Client: What surface does this nanobody cover on its target, a putative pre-16S rRNA nuclease from Mycoplasmatota?

Consultant: A largely hydrophobic loop near the start of the chain, together with the end of the last helix and its short tail. All structures and binding changes here are a model's predictions, not observations.

Client: The target sequence is: MRKLGLDLGNRTLGIALSDELGFLASGLETFRFEEKDFKSALDYTLKVIVQYNVDSVVLGLPKNMDGSLGEQANLTKEFKLDLERESNIKVILWDERLTSRMASNMMKSQNLKRKKRKKDIDKMAAIIILQGYLDSQG

The starting nanobody is: QVKLEESGGGLVQAGGSLRLSCAASGRTSGIYRMGWFRQTPGKERELVAAINLGDGSTHYADSVKGRFTISRDNAKSTVYLQMNSLKPEDTAVYYCAAKDRARKATYWGPGTQVTVSS

Modelled complex:
Amino acid sequence: MRKLGLDLGNRTLGIALSDELGFLASGLETFRFEEKDFKSALDYTLKVIVQYNVDSVVLGLPKNMDGSLGEQANLTKEFKLDLERESNIKVILWDERLTSRMASNMMKSQNLKRKKRKKDIDKMAAIIILQGYLDSQG
Amino acid sequence: QVKLEESGGGLVQAGGSLRLSCAASGRTSGIYRMGWFRQTPGKERELVAAINLGDGSTHYADSVKGRFTISRDNAKSTVYLQMNSLKPEDTAVYYCAAKDRARKATYWGPGTQVTVSS
């Protein structure tokens, strides 16, 4: 069964998908929606879960660097609850502090002068979230 | 700390056979699963076959079932992909991958080109 990685923003949903055996997280897409229209992001996620036979979701949880939770984290937890209720599959929260830093560092090392494709950034965050989870399993 | 090295790629006519090898070296004791992926230009890497090093169980993509066989040597540091009845659609770069439980990491080889001509 495949795993789904999600990076939820206020206007974008970065989406990554695993292979059936959990070796590789690959970018699927960045889904865009009206600001804070999380119902739209939820409906799209439910469609992807069915289409790719997903058995669990790894959802990035933004934390402050001291480990405390802010408003974005609360919105993310609400999304998890809605998604579990509507899909009846497990949603795993994954700490984004190192993931976001890693994604930013990867982009700096690859292209220091370019910031032209926001959708690539969102997909990369979702990939790193999912890959971190996949590597932790065994 | 773990190095994967593929060999056995090349040019072959449709209907032919090729055998890929992947040797794992370095700190390999944590590796519990190895597999083969392939990639064509413009597409994501896709899983072709995998083997669990503990119990020897295998997995194959539907597109290769019955034609490809993954196996390992008794030392568990080398895996093979026997590719029979090759089709032009099998043309890709083939990558070896290994999952490491102890280091919580996935390792990749540099890849080997397989080209199947009509």

How do they meet?

Consultant: Numbering runs sequentially along each chain, with no antibody scheme. The target's Leu21, Phe23 and Leu24 lie against the binder's framework and CDRs, while CDR1 and CDR3 reach target residues Leu134 to Gly138. Every swap is in the binder, and the contact partners I name are the target's.

Client: The first trial is Tyr32Thr/Ala97Met. Tyr32 hydrogen-bonds to the Gln137 backbone and rests on Gly138; Ala97 touches Phe23. Does the pair make association less stable?

Consultant: Yes, predicted association is less stable, so the start remains the working design. Met97 still meets Phe23, but Thr32 has no lasting contact, and the binder's Arg33 and Lys99 lose contacts with the target loop. Threonine may be too short to reach the tail, though either swap could be responsible.

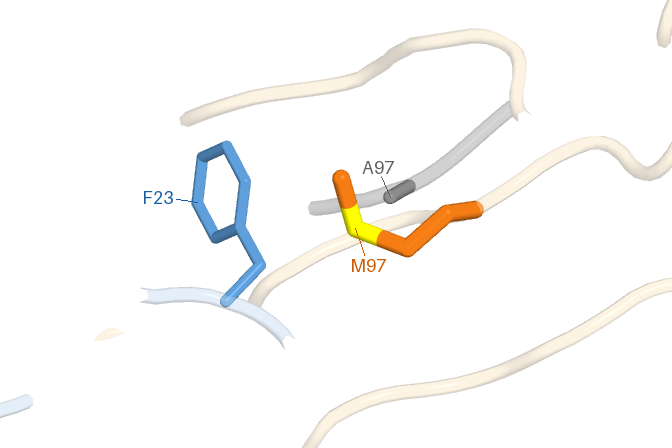
Ala97Met beside Phe23, with the old side chain gray, the new one orange and target residues blue. These views use one predicted model apiece and draw its polar contacts as dashes; the text goes by what most predictions agree on, which may be fewer bonds.

Client: Lys104 lies against Ser136, and Thr106 hydrogen-bonds to Asp135. Tell me plainly whether Lys104Arg/Thr106Asn helps or harms binding.

Consultant: It harms predicted binding badly. The model cannot place the binder reliably, so I can't describe new contacts. Both swaps look mild, but the fit at the helix end may depend on exact shape.

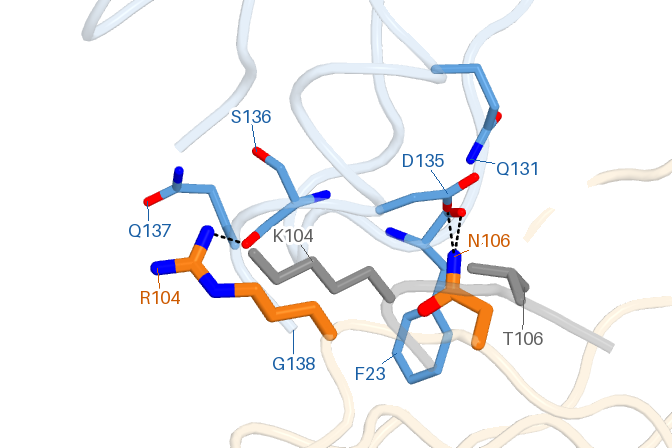
Lys104Arg/Thr106Asn near the target's Asp135, Ser136 and Gln137.

Client: Neither Ser29 nor Gly54 keeps hold of the target. Characterise the effect of Ser29Phe/Gly54Ile.

Consultant: Unfavourable: predicted binding suffers. The new side chains make no sustained contact either, so the interface offers no explanation.

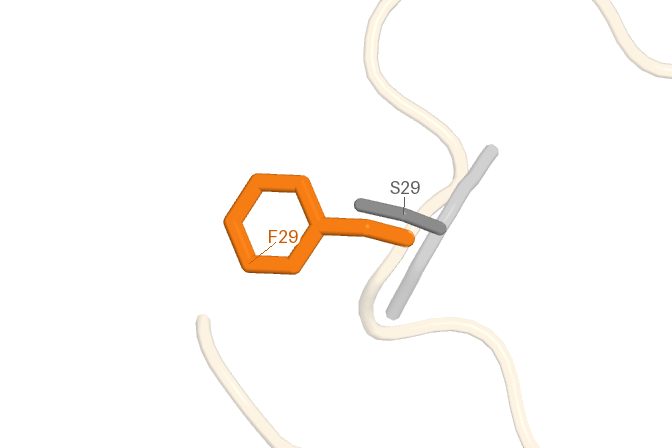
Ser29Phe, with no target residue near enough to draw.

Client: Lys99 hydrogen-bonds to the Gly22 and Leu134 backbones and leans on Gly22 and Phe23; Lys104 touches Ser136. Does Lys99Met/Lys104Arg improve or worsen binding?

Consultant: It worsens it greatly in the model, leaving no dependable pose. Methionine lacks the amino group that links the target's loop and helix, a plausible cause, although Arg104 may contribute.

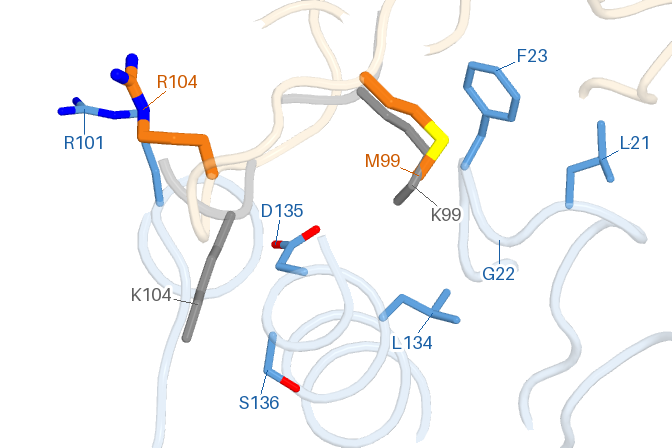
Lys99Met/Lys104Arg with the target's Gly22, Phe23, Leu134 and Ser136.

Client: Take Tyr32Trp, at the tyrosine touching Gln137 and Gly138. Does it make association less stable?

Consultant: No, predicted association becomes more stable, and this is now the working design. Trp32 gives up the Gln137 hydrogen bond but stays against Gly138. Its broader ring probably covers the exposed tail better, which may matter more than that bond.

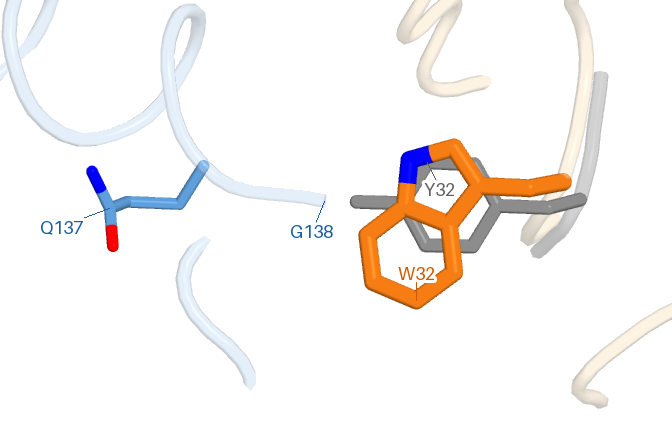
Tyr32Trp beside the target's Gln137 and Gly138.

Client: Arg33 hydrogen-bonds to the Leu21 backbone and contacts Phe23; Ala105 only grazes Asp135. Does Arg33Phe/Ala105Ile help or harm?

Consultant: It does severe harm in the prediction, and the binder's placement becomes uncertain. Phenylalanine might seem suited to a greasy loop, but it cannot donate that hydrogen bond. Ile105 could also crowd the helix.

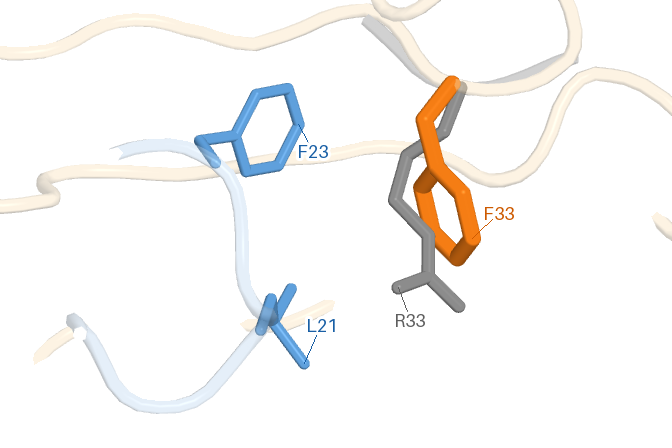
An overlay of Arg33Phe by the target's Leu21 and Phe23.

Client: Arg33 holds Leu21 and Phe23, and Ala97 also touches Phe23. Characterise the effect of Arg33Lys/Ala97Lys.

Consultant: Favourable: predicted binding improves, and both swaps join Trp32 in the working design. Lys33 keeps the backbone bond and lies against Leu21 and Phe23. Lys97 contacts Phe23 and adds a salt bridge to Asp135. Lysine seems apt because its hydrocarbon stem can cover a ring while its charged tip finds a polar partner, but I can't divide the credit.

The pose also shifts. The binder's Trp32 trades packing on Gly138 for a hydrogen bond to its backbone, and Leu47 settles against Phe23 and Leu24. The binder's Phe37 leaves Asp19, and Glu44 leaves Ser26.

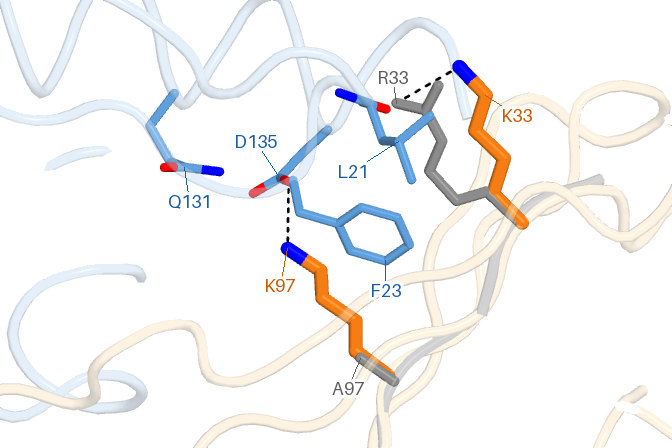
An overlay of Arg33Lys/Ala97Lys with the target's Leu21, Phe23 and Asp135.

Client: Lys97 now spans Phe23 and Asp135, and Lys104 rests on Gln137. Does Lys97Met/Lys104His improve or worsen binding?

Consultant: It worsens predicted binding sharply, with no trustworthy pose. Methionine offers a similar stem but no charge for Asp135. That may be the trouble, though His104 arrives with it.

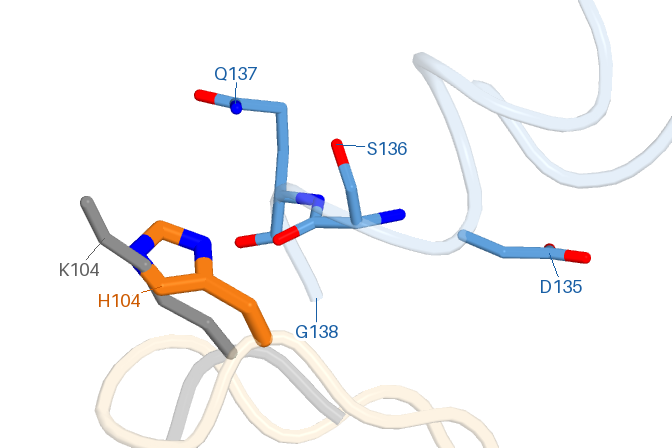
An overlay of Lys104His near the target's Asp135 to Gly138.

Client: Gly35 just brushes Phe23, as Ser57 does Leu21. Does Gly35Leu/Ser57Tyr make association less stable?

Consultant: Yes, far less stable in the model, which settles on no clear arrangement. Light contact need not mean spare room: leucine replacing glycine may crowd Phe23, or the tyrosine may obstruct Leu21.

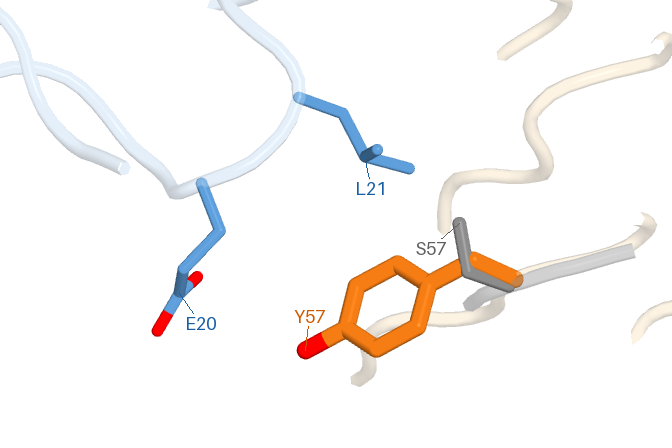
An overlay of Ser57Tyr near the target's Glu20 and Leu21.

Client: Thr106 sits against Asp135, the salt-bridge partner of Lys97. Tell me plainly whether Lys97Met/Thr106Asn helps or harms.

Consultant: It harms predicted binding heavily, and the pose is in doubt. Both swaps alter the binder's hold on Asp135, which suggests a sensitive spot without showing which matters more.

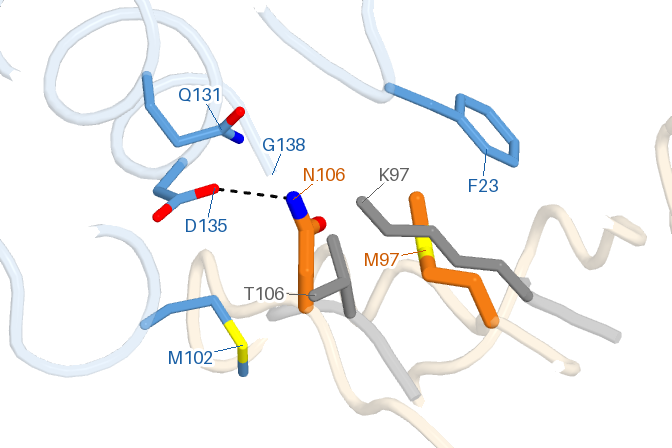
Lys97Met/Thr106Asn with the target's Phe23, Gln131 and Asp135.

Client: Trp32 hydrogen-bonds to the Gly138 backbone, and Ala105 skims Asp135 and Gly138. Characterise Trp32Tyr/Ala105Met.

Consultant: Strongly unfavourable: predicted binding suffers, and no convincing complex emerges. Tyrosine undoes an earlier gain, but it was compatible with the starting pose, so bulk at 105 is also suspect.

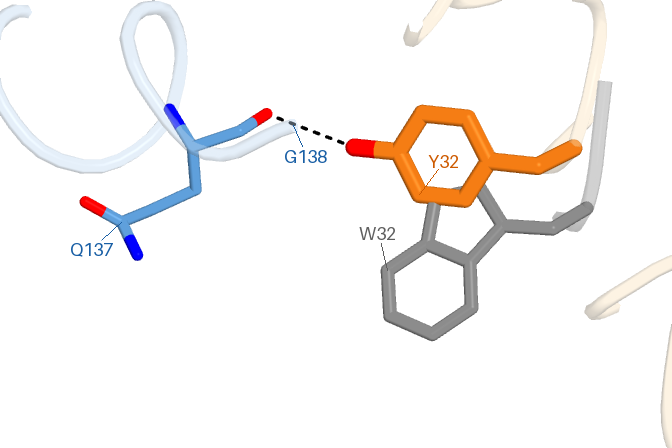
Trp32Tyr by the target's Gln137 and Gly138.

Client: Lys33 engages Leu21 and Phe23, and Lys97 engages Phe23 and Asp135. Does Lys33Val/Lys97His improve or worsen binding?

Consultant: It worsens it markedly in the prediction, with the binder's position unresolved. Valine cannot supply the bond to Leu21, and histidine is shorter than lysine and mostly uncharged, so both polar links are probably lost.

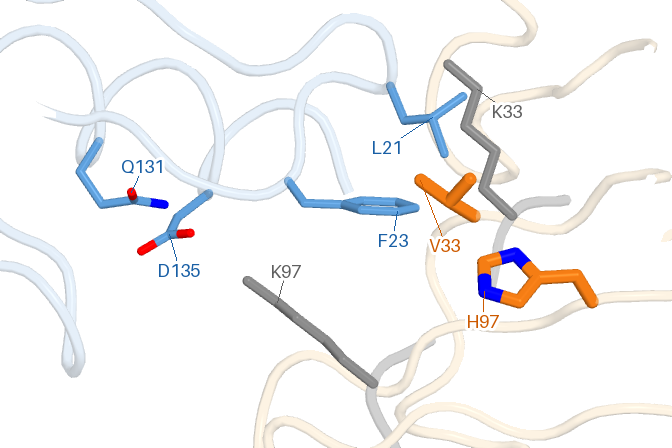
Lys33Val/Lys97His with the target's Leu21, Phe23 and Asp135.

Client: Lys99 now bonds to the Gly22, Leu134 and Gly138 backbones and lies along Phe23 and Gly138; Lys33 bonds to Leu21. Does Lys33Ser/Lys99Glu make association less stable?

Consultant: Yes, predicted stability falls steeply, and no pose is credible. Serine is probably too short, while glutamate would bring negative charge toward backbone oxygens that suit a donor.

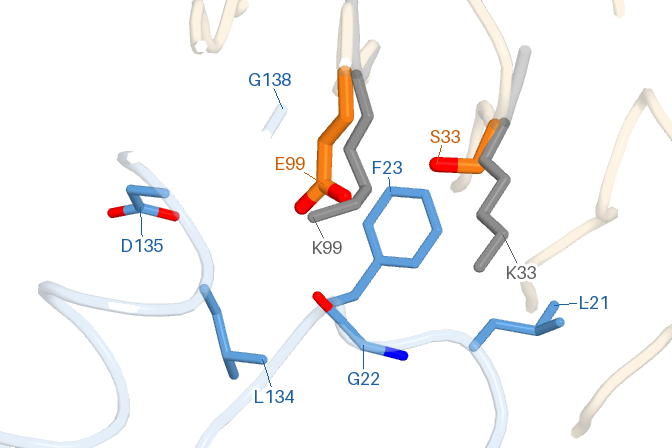
An overlay of Lys33Ser/Lys99Glu with the target's Leu21, Gly22, Leu134 and Gly138.

Client: What about Lys99Gln alone, at the lysine bonded to Gly22, Leu134 and Gly138? Does it help or harm?

Consultant: It harms predicted binding greatly. Gln99 still touches Phe23 and Gly138, but those backbone bonds vanish. The binder's Lys33 and Ala50 stop packing against Leu21, and Lys104 leaves Gln137; a new bond from Lys97 to the Phe23 backbone doesn't compensate. Lysine's charged tip can donate in several directions at once, which a shorter, neutral amide apparently cannot match.

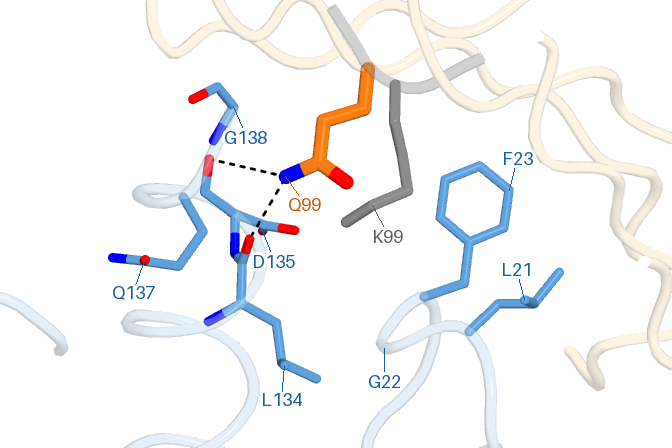
Lys99Gln among the target's Gly22, Phe23, Leu134 and Gly138.

Client: Asn52 has only glancing contact with Leu21, and Asp100 with Gln137 and Gly138. Characterise Asn52Asp/Asp100Tyr.

Consultant: Very unfavourable in the model, with no reliable placement. Such faint contacts don't explain it; the swaps may disturb the binder's own loops.

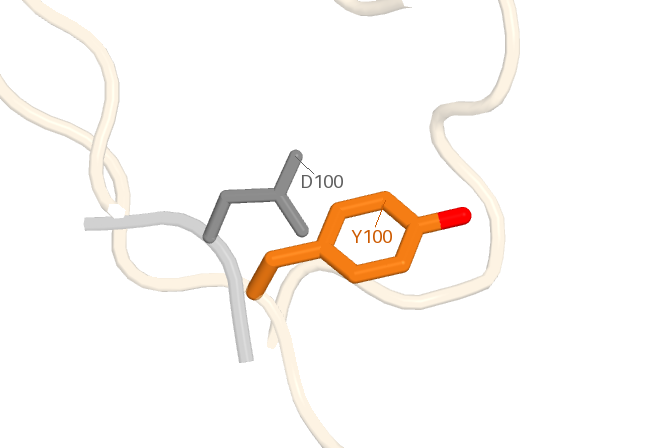
Asp100Tyr, with no target residue close enough to show.

Client: Ala50 nestles against Leu21 and Phe23, while Asp100 hardly reaches the tail. Does Ala50Pro/Asp100Glu improve or worsen binding?

Consultant: It worsens predicted binding considerably, and the geometry is uncertain. Proline could distort the strand beneath the target loop, though I can't clear Glu100.

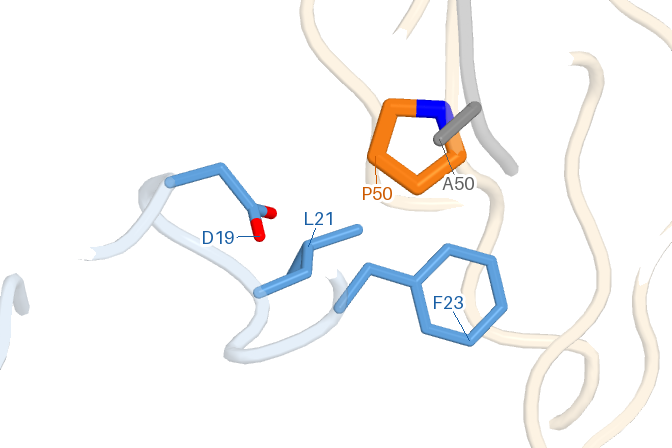
Ala50Pro with the target's Asp19, Leu21 and Phe23.

Client: Lys97 and Lys99 both touch Phe23, one reaching Asp135 and the other backbone atoms. Does Lys97Tyr/Lys99Arg make association less stable?

Consultant: Yes, much less stable by prediction, with no well-defined complex. Tyrosine cannot form the salt bridge, and arginine's broad, flat tip may not fit where lysine's does, despite the shared charge.

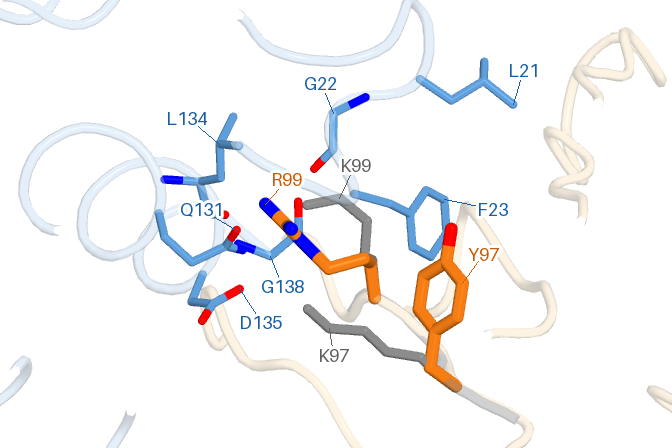
An overlay of Lys97Tyr/Lys99Arg with the target's Gly22, Phe23, Leu134 and Asp135.

Client: Lys97Glu changes only the lysine that contacts Phe23 and pairs with Asp135. Tell me plainly whether it helps or harms.

Consultant: It harms predicted binding severely, and the model finds no firm pose. This swap alone is responsible, most likely by replacing attraction to Asp135 with repulsion.

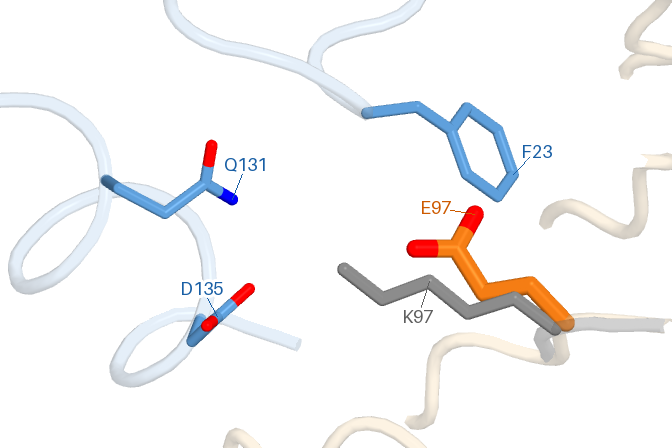
An overlay of Lys97Glu with the target's Phe23, Gln131 and Asp135.

Client: Which design comes out best overall?

Consultant: The one carrying Tyr32Trp/Arg33Lys/Ala97Lys. It is predicted to bind better than the start, and the model is confident about its interface.

Its sequence is: QVKLEESGGGLVQAGGSLRLSCAASGRTSGIWKMGWFRQTPGKERELVAAINLGDGSTHYADSVKGRFTISRDNAKSTVYLQMNSLKPEDTAVYYCKAKDRARKATYWGPGTQVTVSS

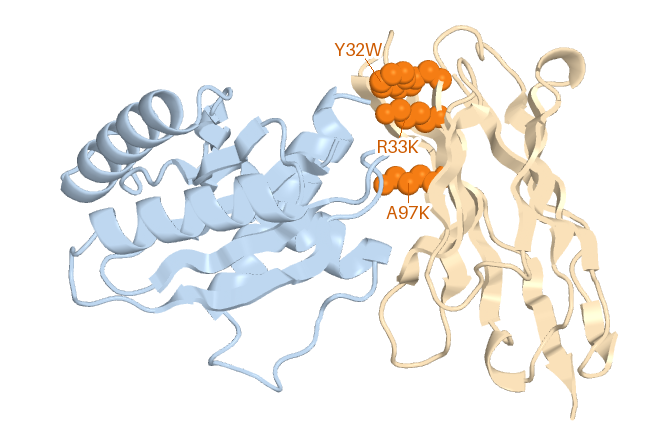
The whole final complex, with the target pale blue, the binder pale orange and side chains that differ from the start as orange spheres.

Client: So what does this target want from a binder?

Consultant: The predictions favour a hydrophobic bed for the target's Leu21, Phe23 and Leu24, supplied by the binder's Phe37, Leu47 and small Ala50, with His59 at the edge. Around it they favour long, positively charged donors: Lys33 for the Leu21 backbone, Lys97 for Asp135, and Lys99 to tie the Gly22 backbone to those of Leu134 and Gly138. At the target's tail, they prefer tryptophan at binder position 32.

Single swaps give the clearest guidance: choose Trp32 over tyrosine, avoid an acid at 97, and don't trade Lys99 for a neutral amide. The paired swaps argue more tentatively for keeping Lys104 and Thr106, and against removing the long donor at 33, putting proline at 50, altering Asp100, or adding bulk at 35, 57 and 105.